# A minibinder against an archaeal CopG family regulator

The target was a CopG family transcriptional regulator from a Candidatus Bathyarchaeota archaeon, possibly a single domain of it.

Target sequence: MAHSLTELMFEVEKAEPARVLSETRTIRLEGDILLKLEELANQENVSISFIINKALRRHVEWEIYAEKFGFMMAFTSKMRRIFESLTDAEARELGSQSAENEYSEFINFWFKKIDFDTTVKALELLGSEYARSFKFEHSFDGSMHTIIFKHDRGPRTSAYYAEMAKVLFNRLNLKVDTVESDQQVTITVRN

Starting design: SDAEFVLFFYQFLQKNIRKNGPKSGFTERTALEIALRAAKNMFSDDDEDGRELIRDLRRELRR

This is the structural model for those sequences.
């Protein structure tokens, strides 16, 4: 556990591998899988190599840790029904607990430190890249950060995200305000 | 199955209670109440595994 995948990736980027950037290996793919990969590459107008590397990166960076971060995996229709059954207070409590436990563990596992930049990057990864829990937007106007989570799961999900964000940023001694709607949370963070 | 997913969520709440102890905003009773409410929301009347889970959760709540 002393050497995380995040540390290894960070060192590779910093060290600029002058001699080794990528390598070619021959593998045998099952024919039905290859056909699906070719269809996907065509639909997305990218190379099959891009599709394969994206899938493998997601696997080695995220999916092999799924058991550890299981509740934070990509939301399904079943999670929507779970949130619909919660009270507002229960959703906010779950958000607080996720911030203190699962999100903190994720940030520390991935980045080895917890600060504003690592917190925002972790939210981006969860929103758009790996867990796909929400659509993520972030902007900075020179003094205030605006972060937006967009989802399709209703006001208790927004309550969950709002409380989660408040806990994450408040522990960094930052001023945090949230605005909730049925399908969106807007988070503003300033010193 | 839906029953397995509700059990997964219930076990997640139990893990939270064990990890945080007195600081958890959930108790074993509230975790059971949440799990039961979710089960009722997700299962049709003809889901035998779902009905059995609901009976088990109700029994635990009566203790």
């Amino acid at each position: 556990m002393a050497h995380s995948l995040t540390e290894l990736m960070f060192e590779v980027e910093k060290a600029e591998p002058a001699r080794v950037l990528s390598e070619t290996r021959t593998i045998r793919l099952e024919g039905d899988i290859l056909l699906k990969l070719e269809e996907l590459a065509n639909q997305e107008n990218v190379s099959i190599s891009f599709i394969i590397n994206k899938a493998l990166r997601r696997h080695v960076e995220w999916e092999i840790y799924a058991e550890k971060f299981g509740f934070m995996m990509a939301f399904t229709s079943k999670m929507r029904r779970i949130f619909e059954s919660l009270t507002d207070a229960e959703a906010r409590e779950l958000g607080s607990q996720s911030a203190e436990n699962e999100y903190s563990e994720f940030i520390n596992f991935w980045f080895k430190k917890i600060d504003f930049d690592t917190t925002v990057k972790a939210l981006e990864l969860l929103g758009s890249e790996y867990a796909r829990s929400f659509k993520f937007e972030h902007s900075f106007d020179g003094s205030m950060h605006t972060i937006i989570f967009k989802h399709d799961r209703g006001p208790r999900t927004s309550a969950y995200y709002a409380e989660m964000a408040k806990v994450l940023f408040n522990r960094l001694n930052l001023k945090v305000d949230t605005v909730e709607s049925d399908q969106q949370v807007t988070i503003t963070v300033r010193n | 199955s839906d029953a397995e997913f509700v059990l997964f969520f219930y076990q997640f709440l139990q893990k939270n209670i064990r990890k945080n102890g007195p600081k958890s905003g959930f108790t074993e009773r509230t975790a059971l109440e949440i799990a039961l409410r979710a089960a009722k929301n997700m299962f049709s009347d003809d889901d035998e595994d779902g009905r059995e889970l609901i009976r088990d959760l109700r029994r635990e709540l009566r203790r």

All structures and effects on binding here are model predictions, and experiments might show otherwise.

The 63-residue binder met the target with two helices and the loop between them. On helix 1, Phe5 and Phe9 lay against target Ile82, while Asn16 and Asn20 hydrogen-bonded to target Gln97. The loop set Phe26 against target Glu93 and Leu94, and helix 2 ran past target Arg81, Ser85 and Glu90.

## Helix 2, the loop and the face around target Leu94

The single mutation R37F was predicted to be strongly deleterious. On helix 2, Arg37 had formed a salt bridge with target Glu90 and a hydrogen bond to the backbone of target Ser85. A phenyl ring can make neither, which probably explains why this design could not be placed reliably on the target.

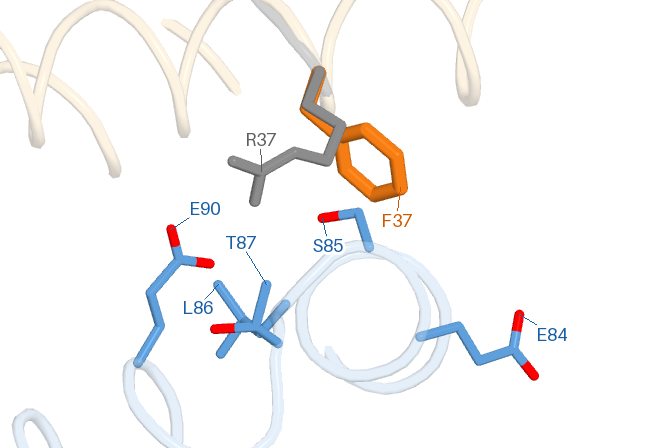
R37F laid onto the starting pose near target Ser85 and Glu90, with the old side chain gray, the new one orange and target residues blue. Throughout, dashed lines are the polar contacts of just the one model drawn; a bond that most other predictions lack is treated as absent in the text.

For F26V+A38G, the prediction was strongly deleterious, and the binding mode became uncertain. Phe26 had covered target Glu93 and Leu94, while Ala38 on helix 2 only grazed target Ile82 and Ser85. Valine may have been too short, or glycine may have loosened the helix.

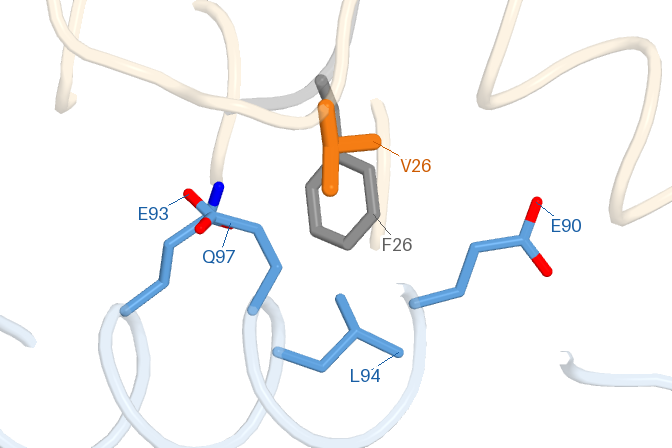
F26V beside target Glu90, Glu93, Leu94 and Gln97.

F9W+F26V was predicted to be strongly deleterious, again without a dependable pose. Phe9 and Phe26 had both touched target Leu94, so enlarging one and shrinking the other may have spoiled a shared hydrophobic patch. The starting design remained the best so far.

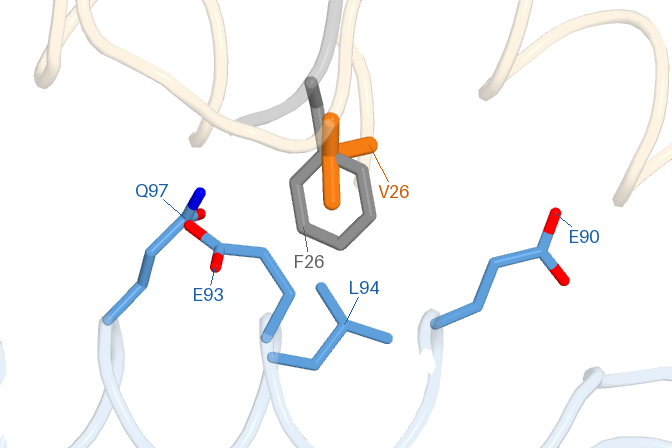
F26V, from F9W+F26V, near target Glu93 and Leu94.

## The end of helix 1 and target Gln97 and Glu100

On its own, N20M was predicted to be beneficial. Asn20's hydrogen bond to target Gln97 gave way to methionine lying along target Gln97 and Glu100, and binder Phe8 gained contact with target Gly70 and Phe71. Polar residues have nonpolar stems, and covering these may have been worth more than the hydrogen bond. N20M was carried forward.

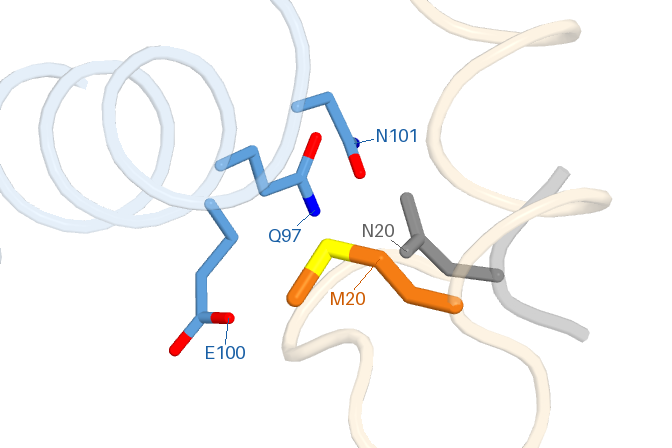
N20M beside target Gln97, Glu100 and Asn101.

Adding F9W+M20P was predicted to be highly deleterious, and no reliable complex emerged. Phe9 had nestled against target Phe71, Ile82 and Leu94, where tryptophan might not fit. Proline removed methionine's reach to target Gln97 and Glu100 and could also have distorted helix 1. Either mutation could have been responsible.

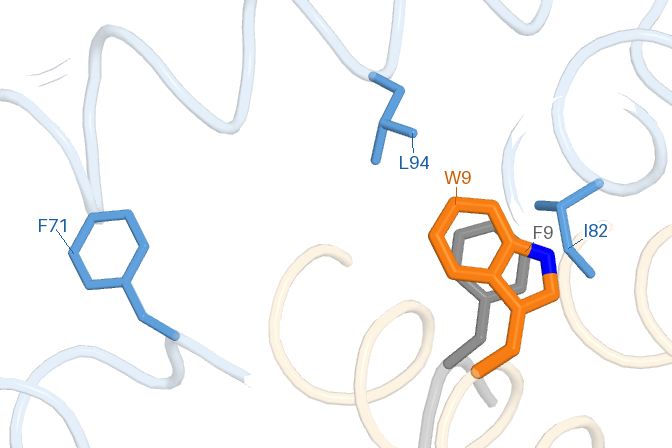
F9W among target Phe71, Ile82 and Leu94.

K23R+A38V came out as beneficial in the prediction. In the loop, Lys23 had lacked a lasting partner, whereas arginine formed a salt bridge with target Glu100. Val38, like alanine, only brushed target Ile82 and Ser85. Binder Asn41 gained a hydrogen bond to target Ser85, and binder Met42 lost contact with target Ile82. The salt bridge was a plausible, though not isolated, source of the gain. Both mutations were kept.

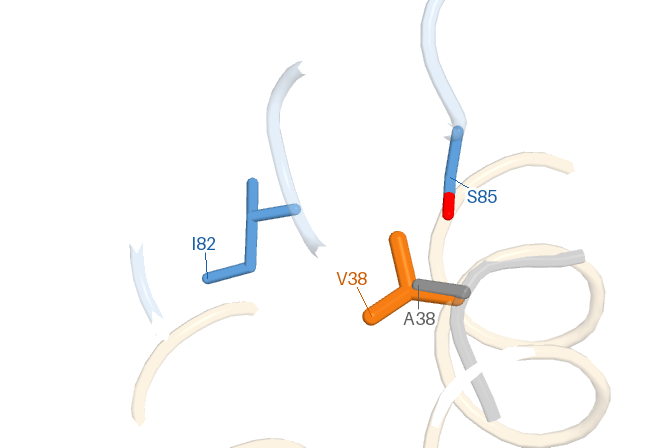
A38V next to target Ile82 and Ser85.

Against that design, R23K+I34V was predicted to be deleterious. Restoring lysine removed the salt bridge to target Glu100, and on helix 2 valine scarcely reached target Glu90, which Ile34 had rested against. Binder Phe9 and Phe26 also lost contact with target Leu94. Weaker charge pairing and looser packing may both have contributed.

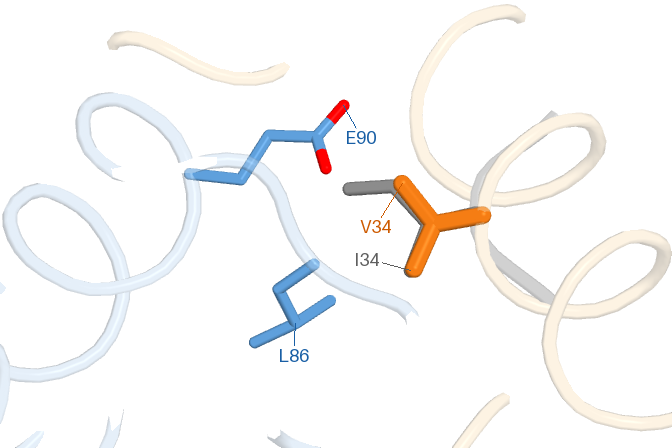
I34V near target Leu86 and Glu90.

## The surfaces around target Lys78 and Glu90

The combination F5L+F12N+T30K was predicted to be beneficial. Leu5 kept Phe5's contacts with target Ala74, Lys78 and Ile82, but not Met79. Asn12 gave up Phe12's packing against target Leu94 and Glu102. On helix 2, Thr30 had made no consistent contact, while Lys30 lay against target Glu90 and formed a salt bridge with it. A positive charge suits this acidic stretch, though its share of the gain was not established. This became the best design so far.

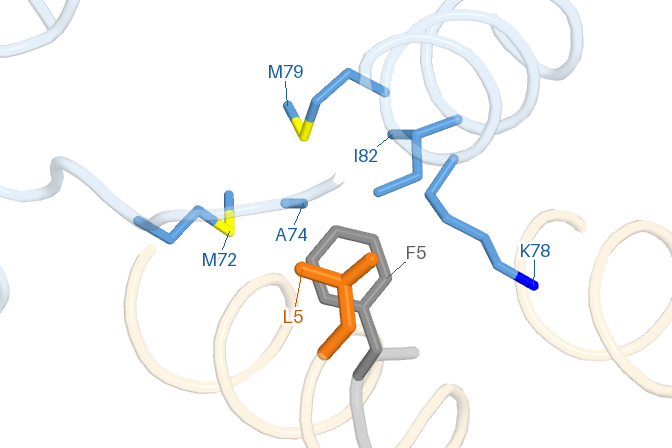
F5L beside target Ala74, Lys78, Met79 and Ile82.

A strongly deleterious effect was predicted for I34W. Where isoleucine had touched target Glu90, tryptophan spread over target Leu86, Glu90, Glu93 and Leu94 and hydrogen-bonded to Glu90. However, binder Met20 and Arg23 lost their hold on target Glu100, and binder Ser24 lost its hydrogen bond to target Gln97. The bulky ring may have shifted the binder, costing more along the loop than it gained locally.

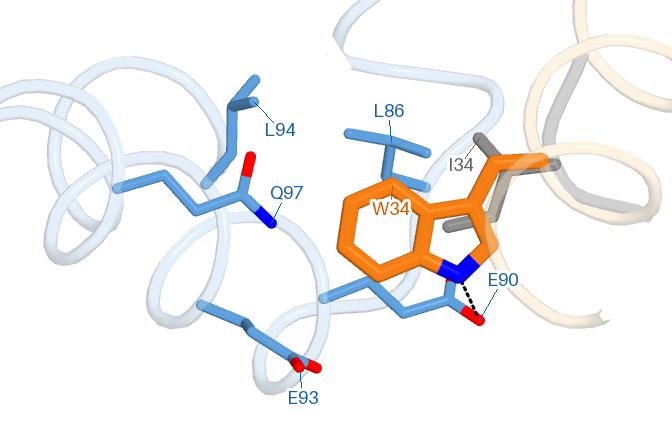
I34W against target Leu86, Glu90, Glu93 and Leu94.

M42L was predicted to be neutral and was not kept. Met42 on helix 2 had touched target Lys78, Arg81 and Ile82, and leucine retained the contacts with Lys78 and Arg81. Covering their stems seemed sufficient here.

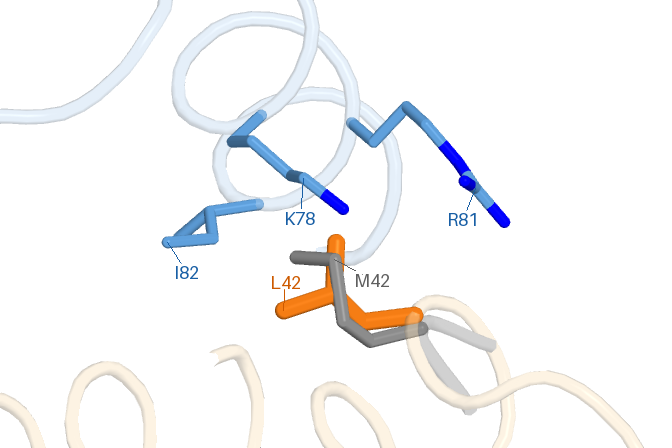
M42L near target Lys78, Arg81 and Ile82.

## Helix 1 and the loop, from target Phe71 to Gln97

With L5A+L13N+K30L, the predicted effect was neutral. Ala5 touched target Lys78 but no longer Ala74 or Ile82, Asn13 only skimmed target Leu94 where Leu13 had packed, and Leu30 lost the salt bridge to target Glu90. New links from binder Asp2 to target Arg81 and from binder Asn12 to target Glu102 may have compensated. These mutations were set aside.

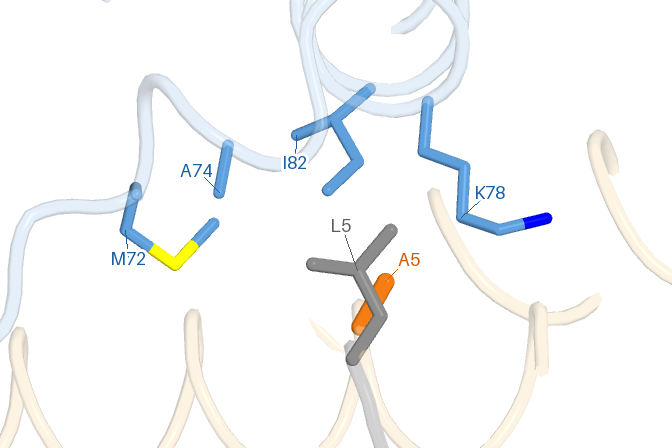
L5A beside target Ala74, Lys78 and Ile82.

L13I alone was predicted to be neutral. Isoleucine met target Leu94 just as leucine had, suggesting that side-chain branching mattered little here. Leu13 stayed.

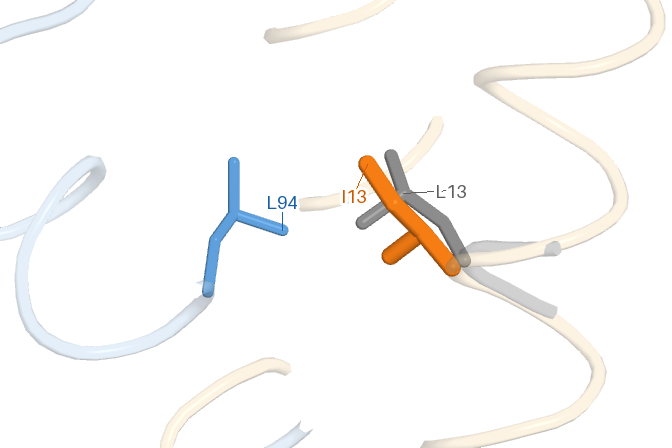
L13I next to target Leu94.

The pair F8A+F26I was predicted to be neutral and was not adopted. Ala8 lost Phe8's contact with target Phe71 and only grazed target Met72. Ile26 kept target Glu93 but let go of Glu90 and Leu94, while binder Asn12 gained a hydrogen bond to target Glu102. Neither ring appeared essential in this background, so the earlier F26V results did not establish a need for an aromatic residue.

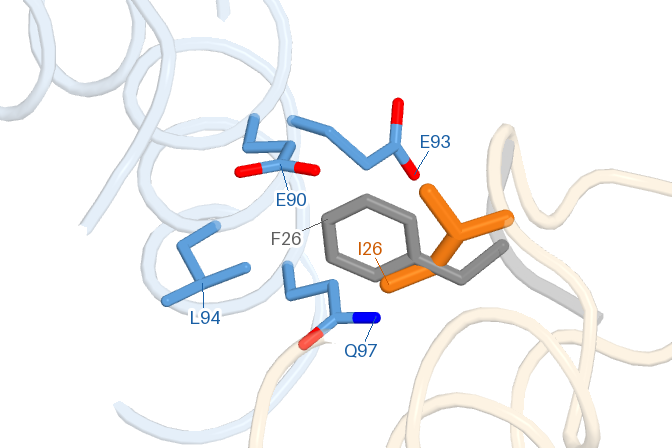
F26I near target Glu90, Glu93 and Leu94.

L5A+L13I+I17D was predicted to be strongly deleterious. Ala5 again lost target Ala74 and Ile82, and Ile13 kept target Leu94. Ile17 on helix 1 had hardly touched target Gln97, whereas aspartate hydrogen-bonded to it. Since L5A and L13I had each appeared in neutral designs, I17D was the likeliest cause. It put a negative charge near an acidic surface and may have removed hydrophobic support within the binder, though the contacts alone did not explain the drop.

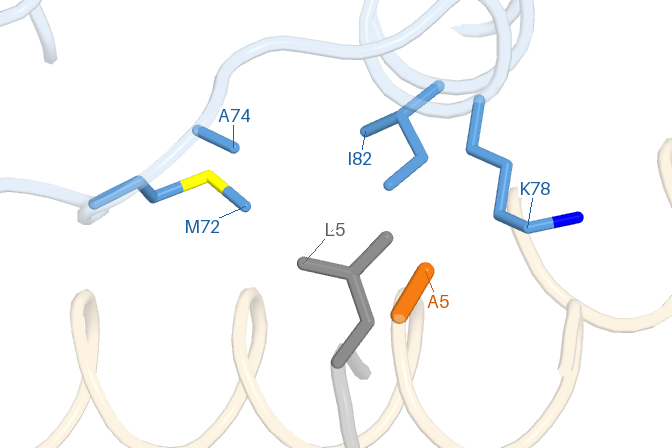
L5A, from L5A+L13I+I17D, near target Ala74, Lys78 and Ile82.

For F8A+L13I+F26I, the prediction was neutral. Ala8 touched target Met72 but not Phe71, Ile13 held target Leu94, and Ile26 reached target Glu93 and Leu94. The loop lost hydrogen bonds to target Glu93 and Gln97, perhaps offset by new ones from binder Asn12 and Asn16 to target Glu102 and Gln97, respectively. The best design so far was unchanged.

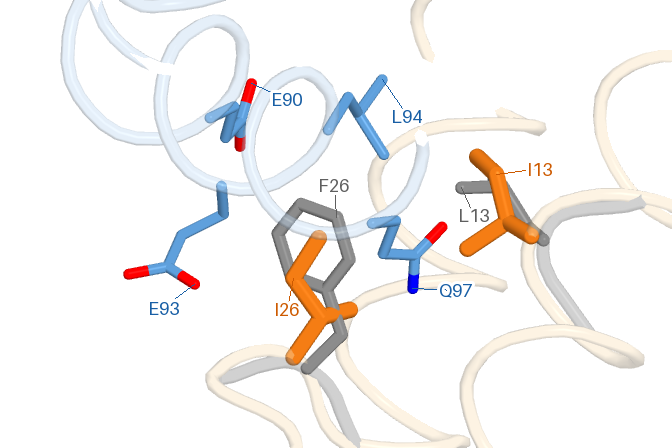
F26I and L13I around target Glu93, Leu94 and Gln97.

## The whole interface

The best design overall carried F5L+F12N+N20M+K23R+T30K+A38V. It had a confidently modelled interface and was predicted to be a large improvement on the start.

Final design: SDAELVLFFYQNLQKNIRKMGPRSGFTERKALEIALRVAKNMFSDDDEDGRELIRDLRRELRR

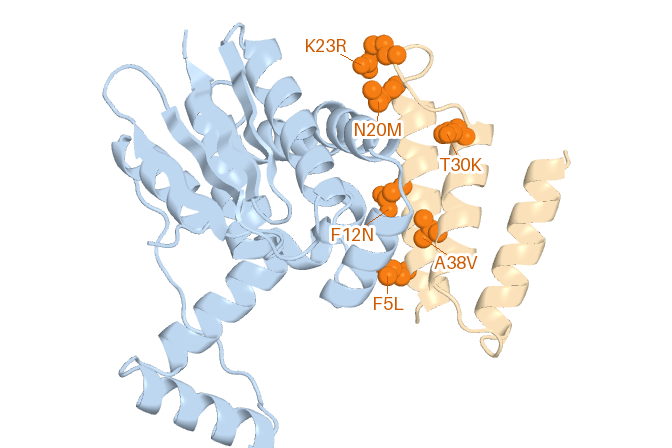
The final complex, with the target pale blue, the binder pale orange and side chains that differ from the start as orange spheres.

The predictions favored hydrophobic cover for target Ile82 and Leu94, centered on binder Phe9 and supported by Leu5, Leu13, Phe26, Val38 and Met42. Isoleucine was tolerated at binder position 13, leucine at 42, and isoleucine at 26 alongside alanine at 8.

Along the target's acidic rim, they favored positive side chains, above all binder Arg37 facing target Glu90. Binder Arg23, paired with target Glu100, and the more dispensable Lys30 each arrived with other mutations. The predictions also favored methionine at binder position 20, lying along target Gln97 and Glu100, and a medium-sized isoleucine at 34.

The clearest things to avoid, by prediction, were phenylalanine at binder position 37 and tryptophan at 34. Tryptophan at 9, aspartate at 17, proline at 20, valine at 26 or 34 and glycine at 38 were also suspect, but appeared only in combinations.